# A nanobody against an FCB group ferredoxin

The target was a ferredoxin from the FCB group.

Target sequence: MPIKVTHLREKCIGCGSCAETDPNHWTMSSKDGKAILKKSQKKGKYFIRKIDEIFLEDTKQAAELCPVNIIEVHDHSVKKKALCEQLPE

Starting nanobody, numbered sequentially along the chain: QVQLQESGGGLVQAGGSLKLSCTASGLKSPYNMIGWFRQIARKKREFVASIRDDMGPVNYLDSVKGRFIISRDDAKNTLYLQMNSLKPEDTAVYYCAAWRFYRRGGRLMLLEYWGQGTQVTVSS

Structure prediction before any mutation:
Amino acid sequence: MPIKVTHLREKCIGCGSCAETDPNHWTMSSKDGKAILKKSQKKGKYFIRKIDEIFLEDTKQAAELCPVNIIEVHDHSVKKKALCEQLPE
Amino acid sequence: QVQLQESGGGLVQAGGSLKLSCTASGLKSPYNMIGWFRQIARKKREFVASIRDDMGPVNYLDSVKGRFIISRDDAKNTLYLQMNSLKPEDTAVYYCAAWRFYRRGGRLMLLEYWGQGTQVTVSS
């Protein structure tokens, strides 16, 4: 199941951490200094791409290090634990 | 110990200009990015401008493009923000901020530094 990555590019400050962390999927624009999610499609204000799940850790690191938290990773492979365990009464 | 200190804020009439300075001390070069943020009253901080260590293009908030100019003087370890054609909407506390990345055990780590802020007030 591919992971879905979204980028609110208009709010990007150009720190470069995503491209440093995950160069397979991110590069820095020579035109406006903001990050580019390679091979993404623009939908509204967001740039969206599906990425192979083997890159999950790299993609999560890029999202975690974004200083303005504008990268989201939607990892469907971790939906397994949706409910808390309850003690029987 | 990294310290960032802003100066140059004040009161100015609409259409006027101010130049902000940010002096960095204790910051071991290179930092990866340094820039300006502002906080308008009762709103979250918003990005204004940044410049990267790798000589990439400068990045501006759309509403300040053409009016604000970020620059740096490496000999003085100082970042500047020239603010021209100021509008009342530019009234805010302006912060200098820097980010440095390093690797520890293969994981990229972020160090984040902020100044205390300097008030800019633009009267109509």

All structures here are computer models, and the effects on binding were predicted from them, not measured.

## CDR2 and CDR3 along the target's backbone

The first mutant was Ser50→Glu + Leu110→Phe. The binder's Ser50 had hydrogen-bonded to the backbone of target Ile13, while Leu110 only grazed target Leu65. The modelled interaction got weaker, and no reliable binding pose emerged. Both replacements were larger, so crowding at either site could have been responsible.

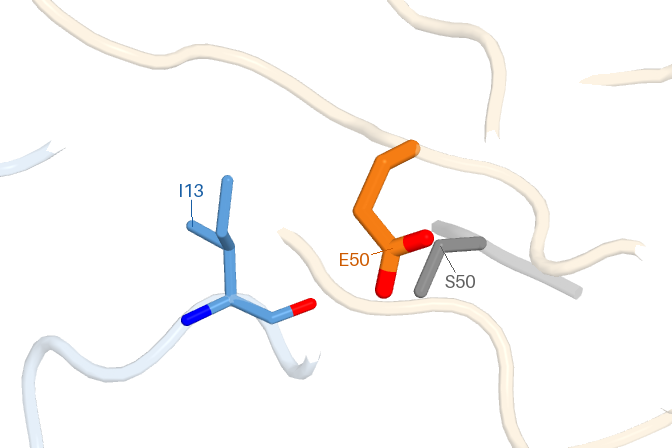
Ser50→Glu beside target Ile13, with the old side chain in gray, the new one in orange and target residues in blue. Dashes in these pictures mark polar contacts in a single prediction; some don't hold up in repeat predictions, and the text doesn't count them.

Next came Asn59→Trp + Phe101→His. Asn59 had hydrogen-bonded to the target backbone at Cys12 and Ile13 and rested against Lys34, and Phe101 had lain on target Cys15 and Ser17. The pair was predicted to be damaging, leaving the pose uncertain. Tryptophan may have been too bulky, though the histidine could also have contributed.

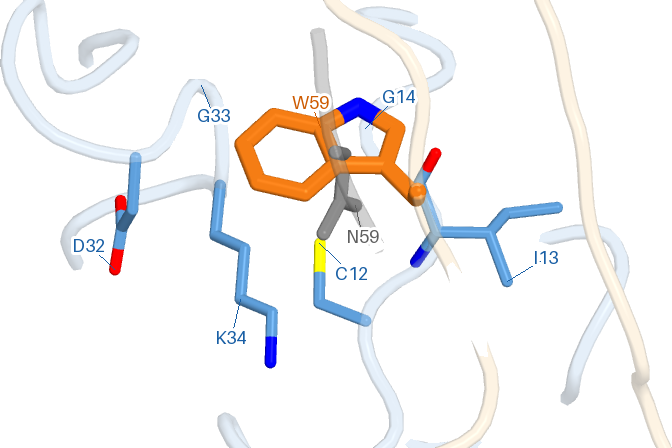
Asn59→Trp near target Cys12, Ile13 and Lys34.

Asn59→Gln, on its own, lengthened that same backbone-bonding side chain by one carbon. It was predicted to be tolerated, with no clear gain, and was not kept. Gln59 touched target Ile13 and Lys34 and bonded to the backbone of Asp32, while the binder's Arg52 and Pro57 lost some packing. Gains and losses may have cancelled out.

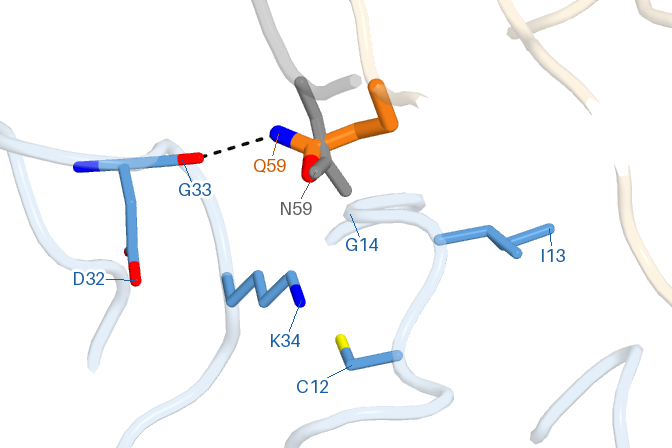
Asn59→Gln among target Cys12, Ile13, Asp32 and Lys34.

Val58→Phe + Arg103→His altered a residue that just brushed target Asp32 and another that hydrogen-bonded to the backbone of target Glu20. Binding was predicted to weaken, and the model found no convincing placement. Histidine lacks arginine's reach, but its effect could not be separated from that of the new ring at 58.

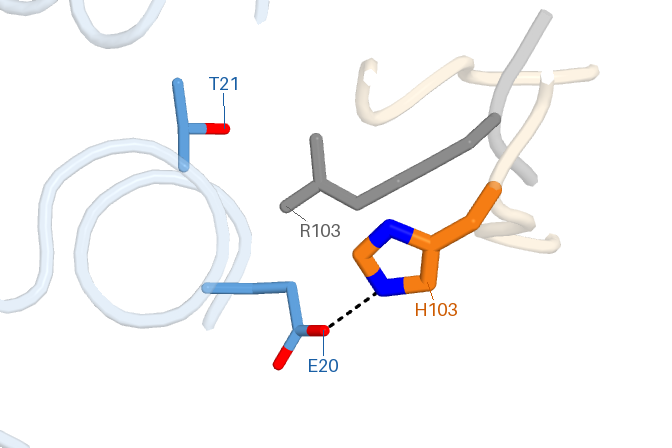
Arg103→His next to target Glu20 and Thr21.

## The binder's contacts around target Cys15

Met33→Leu + Phe101→Asn changed both sides of this patch: Met33 had covered target Ile13, Gly14 and Cys15, and Phe101 had met Cys15 and Ser17. The modelled interaction got much stronger, making this the best design so far.

Leu33 kept methionine's contacts, and Asn101 hydrogen-bonded to target Ser17 and Glu20. The binder's Asn32 gained packing and a backbone hydrogen bond at target Cys15, and Leu110 reached target Pro67, although Arg103 lost its bond. A small amide plausibly suited the polar Ser17 and Glu20 better than a ring, and leucine is less flexible than methionine, but neither mutation could be credited alone.

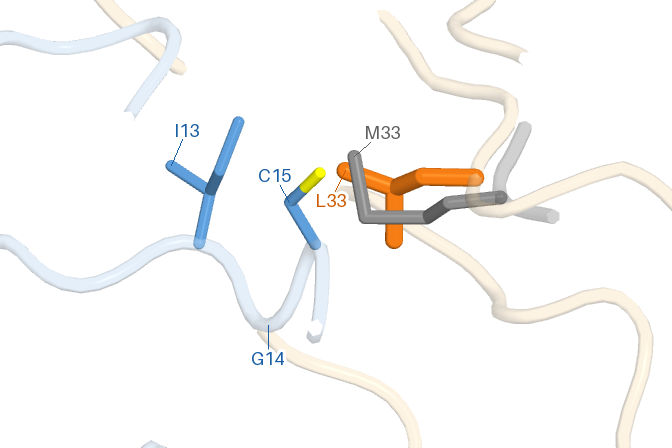
Met33→Leu against target Ile13, Gly14 and Cys15.

On that new background, Leu33→Phe put an aromatic ring where leucine had met target Ile13, Gly14 and Cys15. The prediction was severely damaging, with no dependable pose. The space probably could not hold a ring.

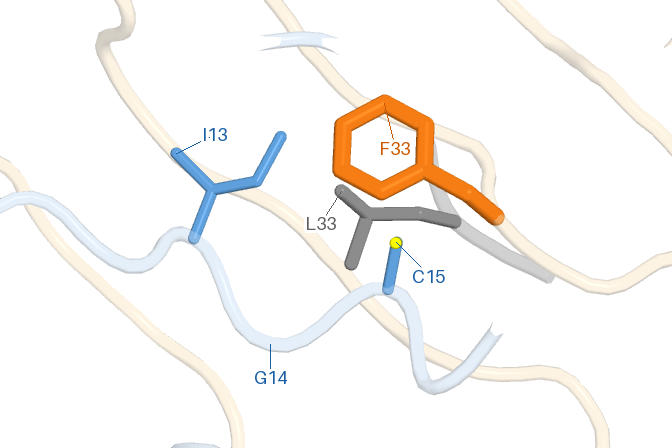
Leu33→Phe beside target Ile13, Gly14 and Cys15.

Asn32→Gln + Pro57→Ile replaced the binder's backbone-bonding partner for target Cys15 and a proline that lay along target Ser30 to Gly33. The computed interaction became far weaker, and the pose could not be trusted. A longer amide may have overshot its partner, or CDR2 may have needed proline's rigidity.

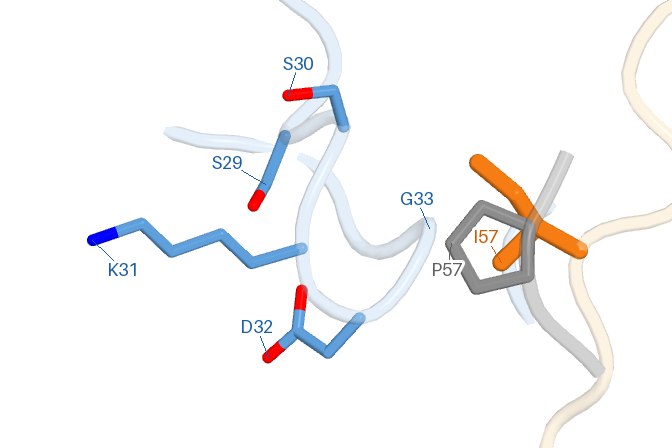
Pro57→Ile alongside target Ser29 to Gly33.

Leu33→Ile exchanged the leucine over target Ile13, Gly14 and Cys15 for its isomer. Predicted binding weakened. Isoleucine touched the same residues, so the contacts did not explain the drop; branching closer to the backbone may have given a poorer fit.

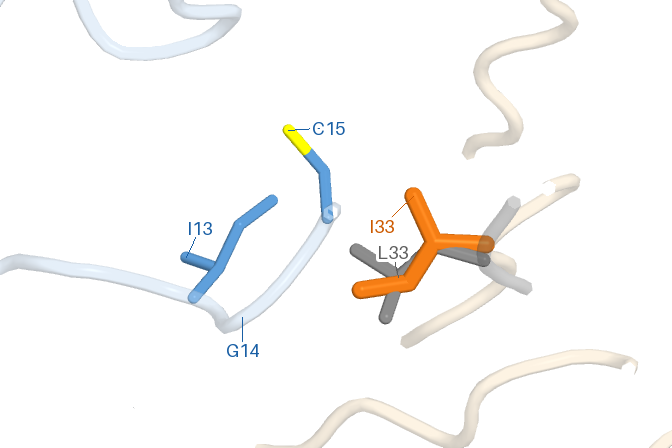
Leu33→Ile facing target Ile13, Gly14 and Cys15.

## The target's helices and its loop at Asp32

Leu108→Val shortened a CDR3 side chain that had nestled against target Glu20, Thr21 and Leu65. This was predicted to be damaging. Valine kept Thr21 and Leu65 but no longer touched Glu20. The binder also lost Arg107's salt bridge to target Glu64 and Asn32's packing on target Cys15, suggesting that leucine's length helped seat the surrounding interface.

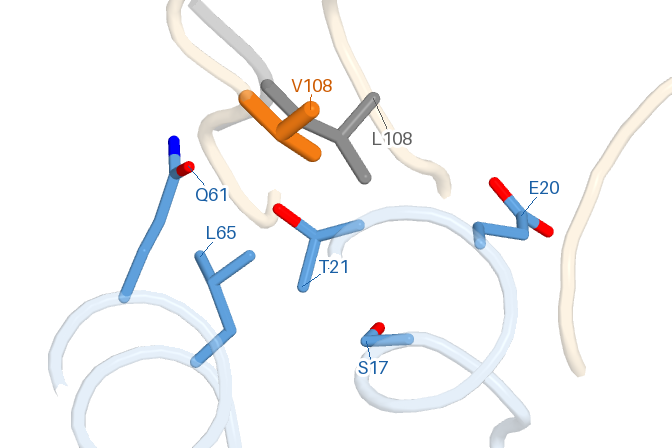
Leu108→Val near target Glu20, Thr21 and Leu65.

Asn59→Gln then returned in a different setting: in the best design so far, Asn59 only leaned on target Lys34, without its earlier backbone bonds. The modelled interaction got stronger, and the mutation was carried forward.

Gln59 again touched target Ile13 and Lys34 and bonded to the backbone of Asp32. Framework Phe37 picked up target Val68, while Leu33, Trp99 and Leu110 each lost some packing. The likely difference from before was that glutamine now added a hydrogen bond without sacrificing asparagine's.

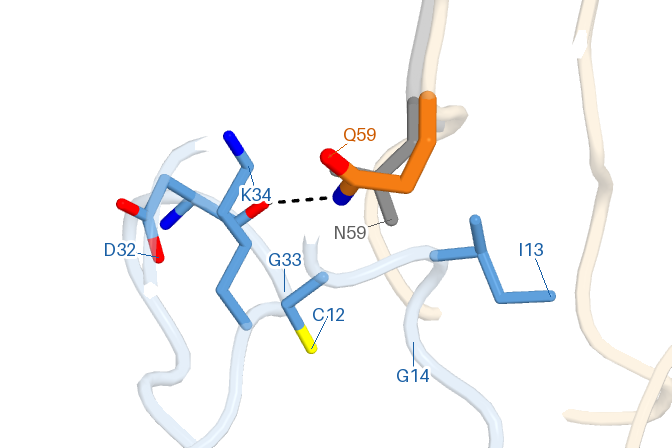
Asn59→Gln with target Ile13, Asp32 and Lys34.

Leu108→Glu placed a negative charge where leucine had packed against target Glu20, Thr21 and Leu65. Modelled binding fell sharply. Glu108 made only a glancing contact with target Gln61, and both the Arg107 salt bridge and Phe37's contact with target Val68 disappeared. Lost hydrophobic packing and repulsion from the target's Glu20 were plausible causes.

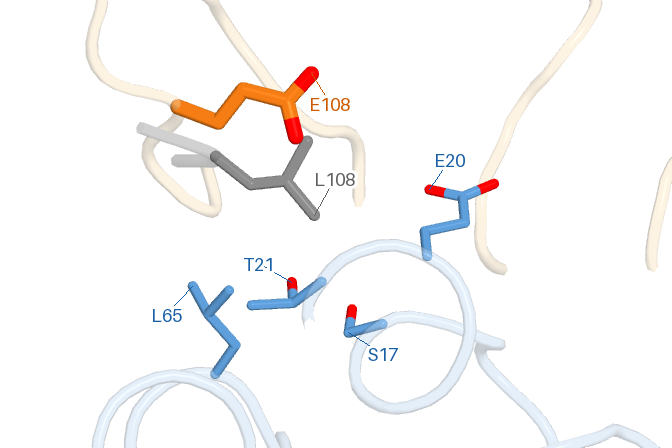
Leu108→Glu by target Ser17, Glu20, Thr21 and Leu65.

## Around target Ile13, Gly33 and Pro67

Leu33→Gly removed the side chain then resting on target Ile13 and Cys15. It was predicted to be highly damaging, and no credible pose was found. Glycine presumably left a cavity and loosened CDR1.

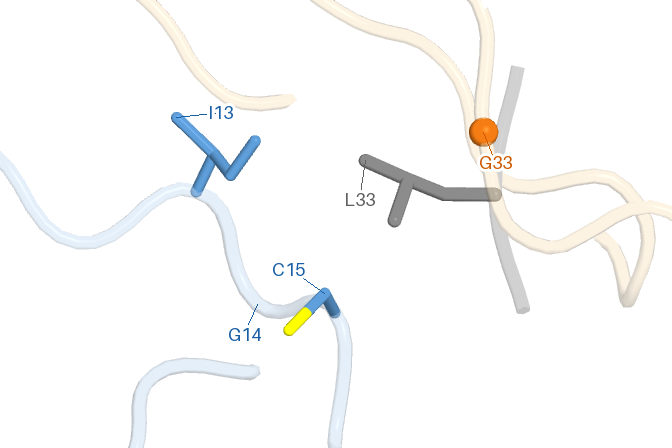
Leu33→Gly opposite target Ile13, Gly14 and Cys15.

With Pro57→Glu, an acidic residue replaced the proline lying on target Asp32 and Gly33. The modelled interaction got weaker. Glu57 retained only Gly33, and the binder's Phe37 lost target Val68. Glutamate may have been repelled by Asp32, and it could not stiffen the loop as proline does.

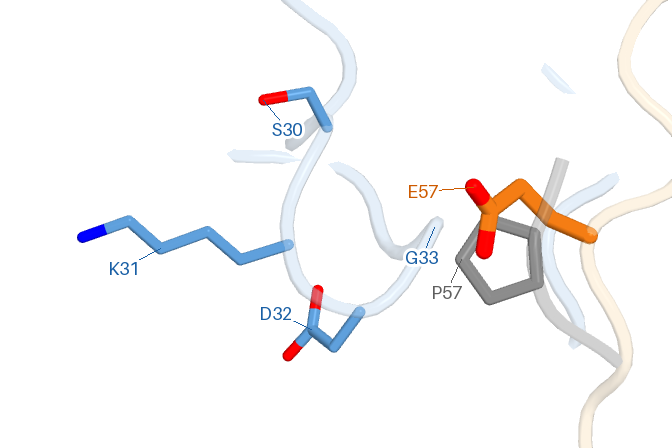
Pro57→Glu along target Ser30 to Gly33.

Leu33→Phe + Arg52→Val changed the leucine on target Ile13 and Cys15 along with an arginine that hydrogen-bonded to the target backbone at Gly14 and Cys15. A large loss of binding was predicted, with the pose unresolved. Valine's side chain cannot form those bonds, but Phe33 had already been very damaging alone, so this said little about position 52.

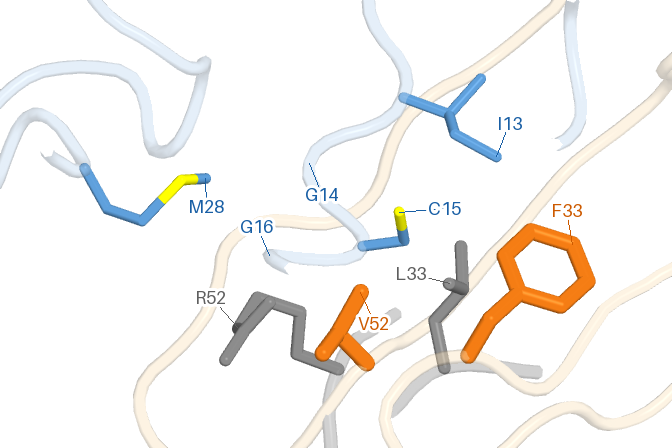
Leu33→Phe + Arg52→Val around target Ile13 to Gly16 and Met28.

Trp99→Tyr put a smaller aromatic in place of the tryptophan resting on target Pro67. The swap was predicted to be advantageous and became the best design so far. Tyr99 kept that contact, Leu110 regained target Pro67, and Leu33 regained target Gly14. In exchange, the binder's Asn32 and Asn101 lost hydrogen bonds to target Ser17 and Glu20, respectively, and Phe37 left target Val68. The smaller ring may have let its neighbours settle closer, though such mixed changes did not clearly explain the gain.

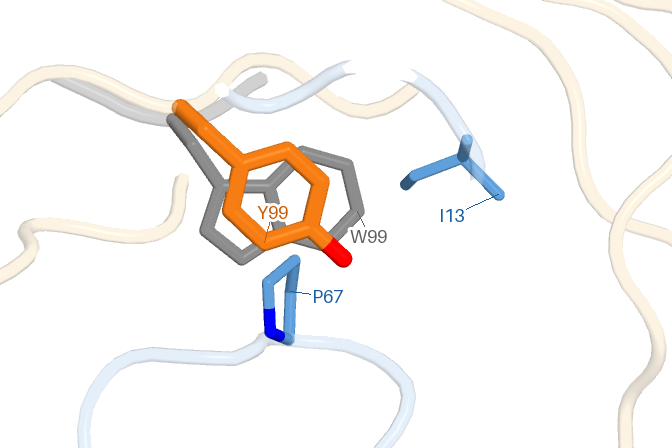
Trp99→Tyr near target Ile13 and Pro67.

Leu33→Tyr + Leu110→Phe brought rings to the binder positions covering target Ile13 to Cys15 and target Leu65 and Pro67. The modelled interaction got much weaker, and no reliable pose formed. Crowding at 33 would match the phenylalanine result there. Phe110 had also appeared in an earlier weakened mutant, but was never tested alone.

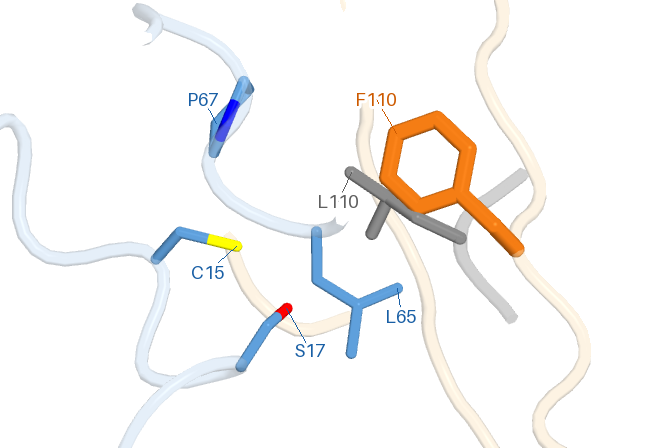
Leu110→Phe, laid onto the earlier design's pose, with target Cys15, Ser17, Leu65 and Pro67.

## What this ferredoxin wants from a binder

The best design overall carried Met33→Leu + Asn59→Gln + Trp99→Tyr + Phe101→Asn. Its modelled interface was confident, and its predicted binding was far stronger than that of the starting nanobody.

Final sequence: QVQLQESGGGLVQAGGSLKLSCTASGLKSPYNLIGWFRQIARKKREFVASIRDDMGPVQYLDSVKGRFIISRDDAKNTLYLQMNSLKPEDTAVYYCAAYRNYRRGGRLMLLEYWGQGTQVTVSS

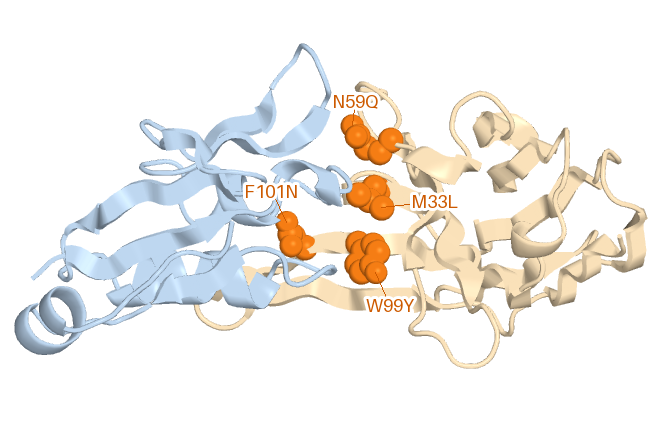
The whole final complex, with the target in pale blue, the binder in pale orange and the side chains that differ from the start as orange spheres.

The predictions favored a closely fitted hydrophobic residue over the target's Ile13 to Cys15. Leucine at binder position 33 did better than isoleucine and far better than glycine or phenylalanine, with framework Phe47 also packing on Ile13. Around it, the binder's Asn32, Ser50 and Arg52 hydrogen-bonded to the backbone of that same stretch, though none was mutated alone.

At the target's Asp32 to Lys34, the models favored proline over glutamate at binder position 57, and glutamine at 59 once Leu33 and Asn101 were present. In CDR3, they favored tyrosine at 99 against target Pro67 and a full-length leucine at 108 against target Glu20, Thr21 and Leu65. Leu110 added packing, Asn101 offered a small polar partner to target Ser17, and Arg107 paired with target Glu64.

The predictions argued against rings or an empty space at 33, a shorter side chain at 108, and negative charges facing the target's Glu20 or Asp32.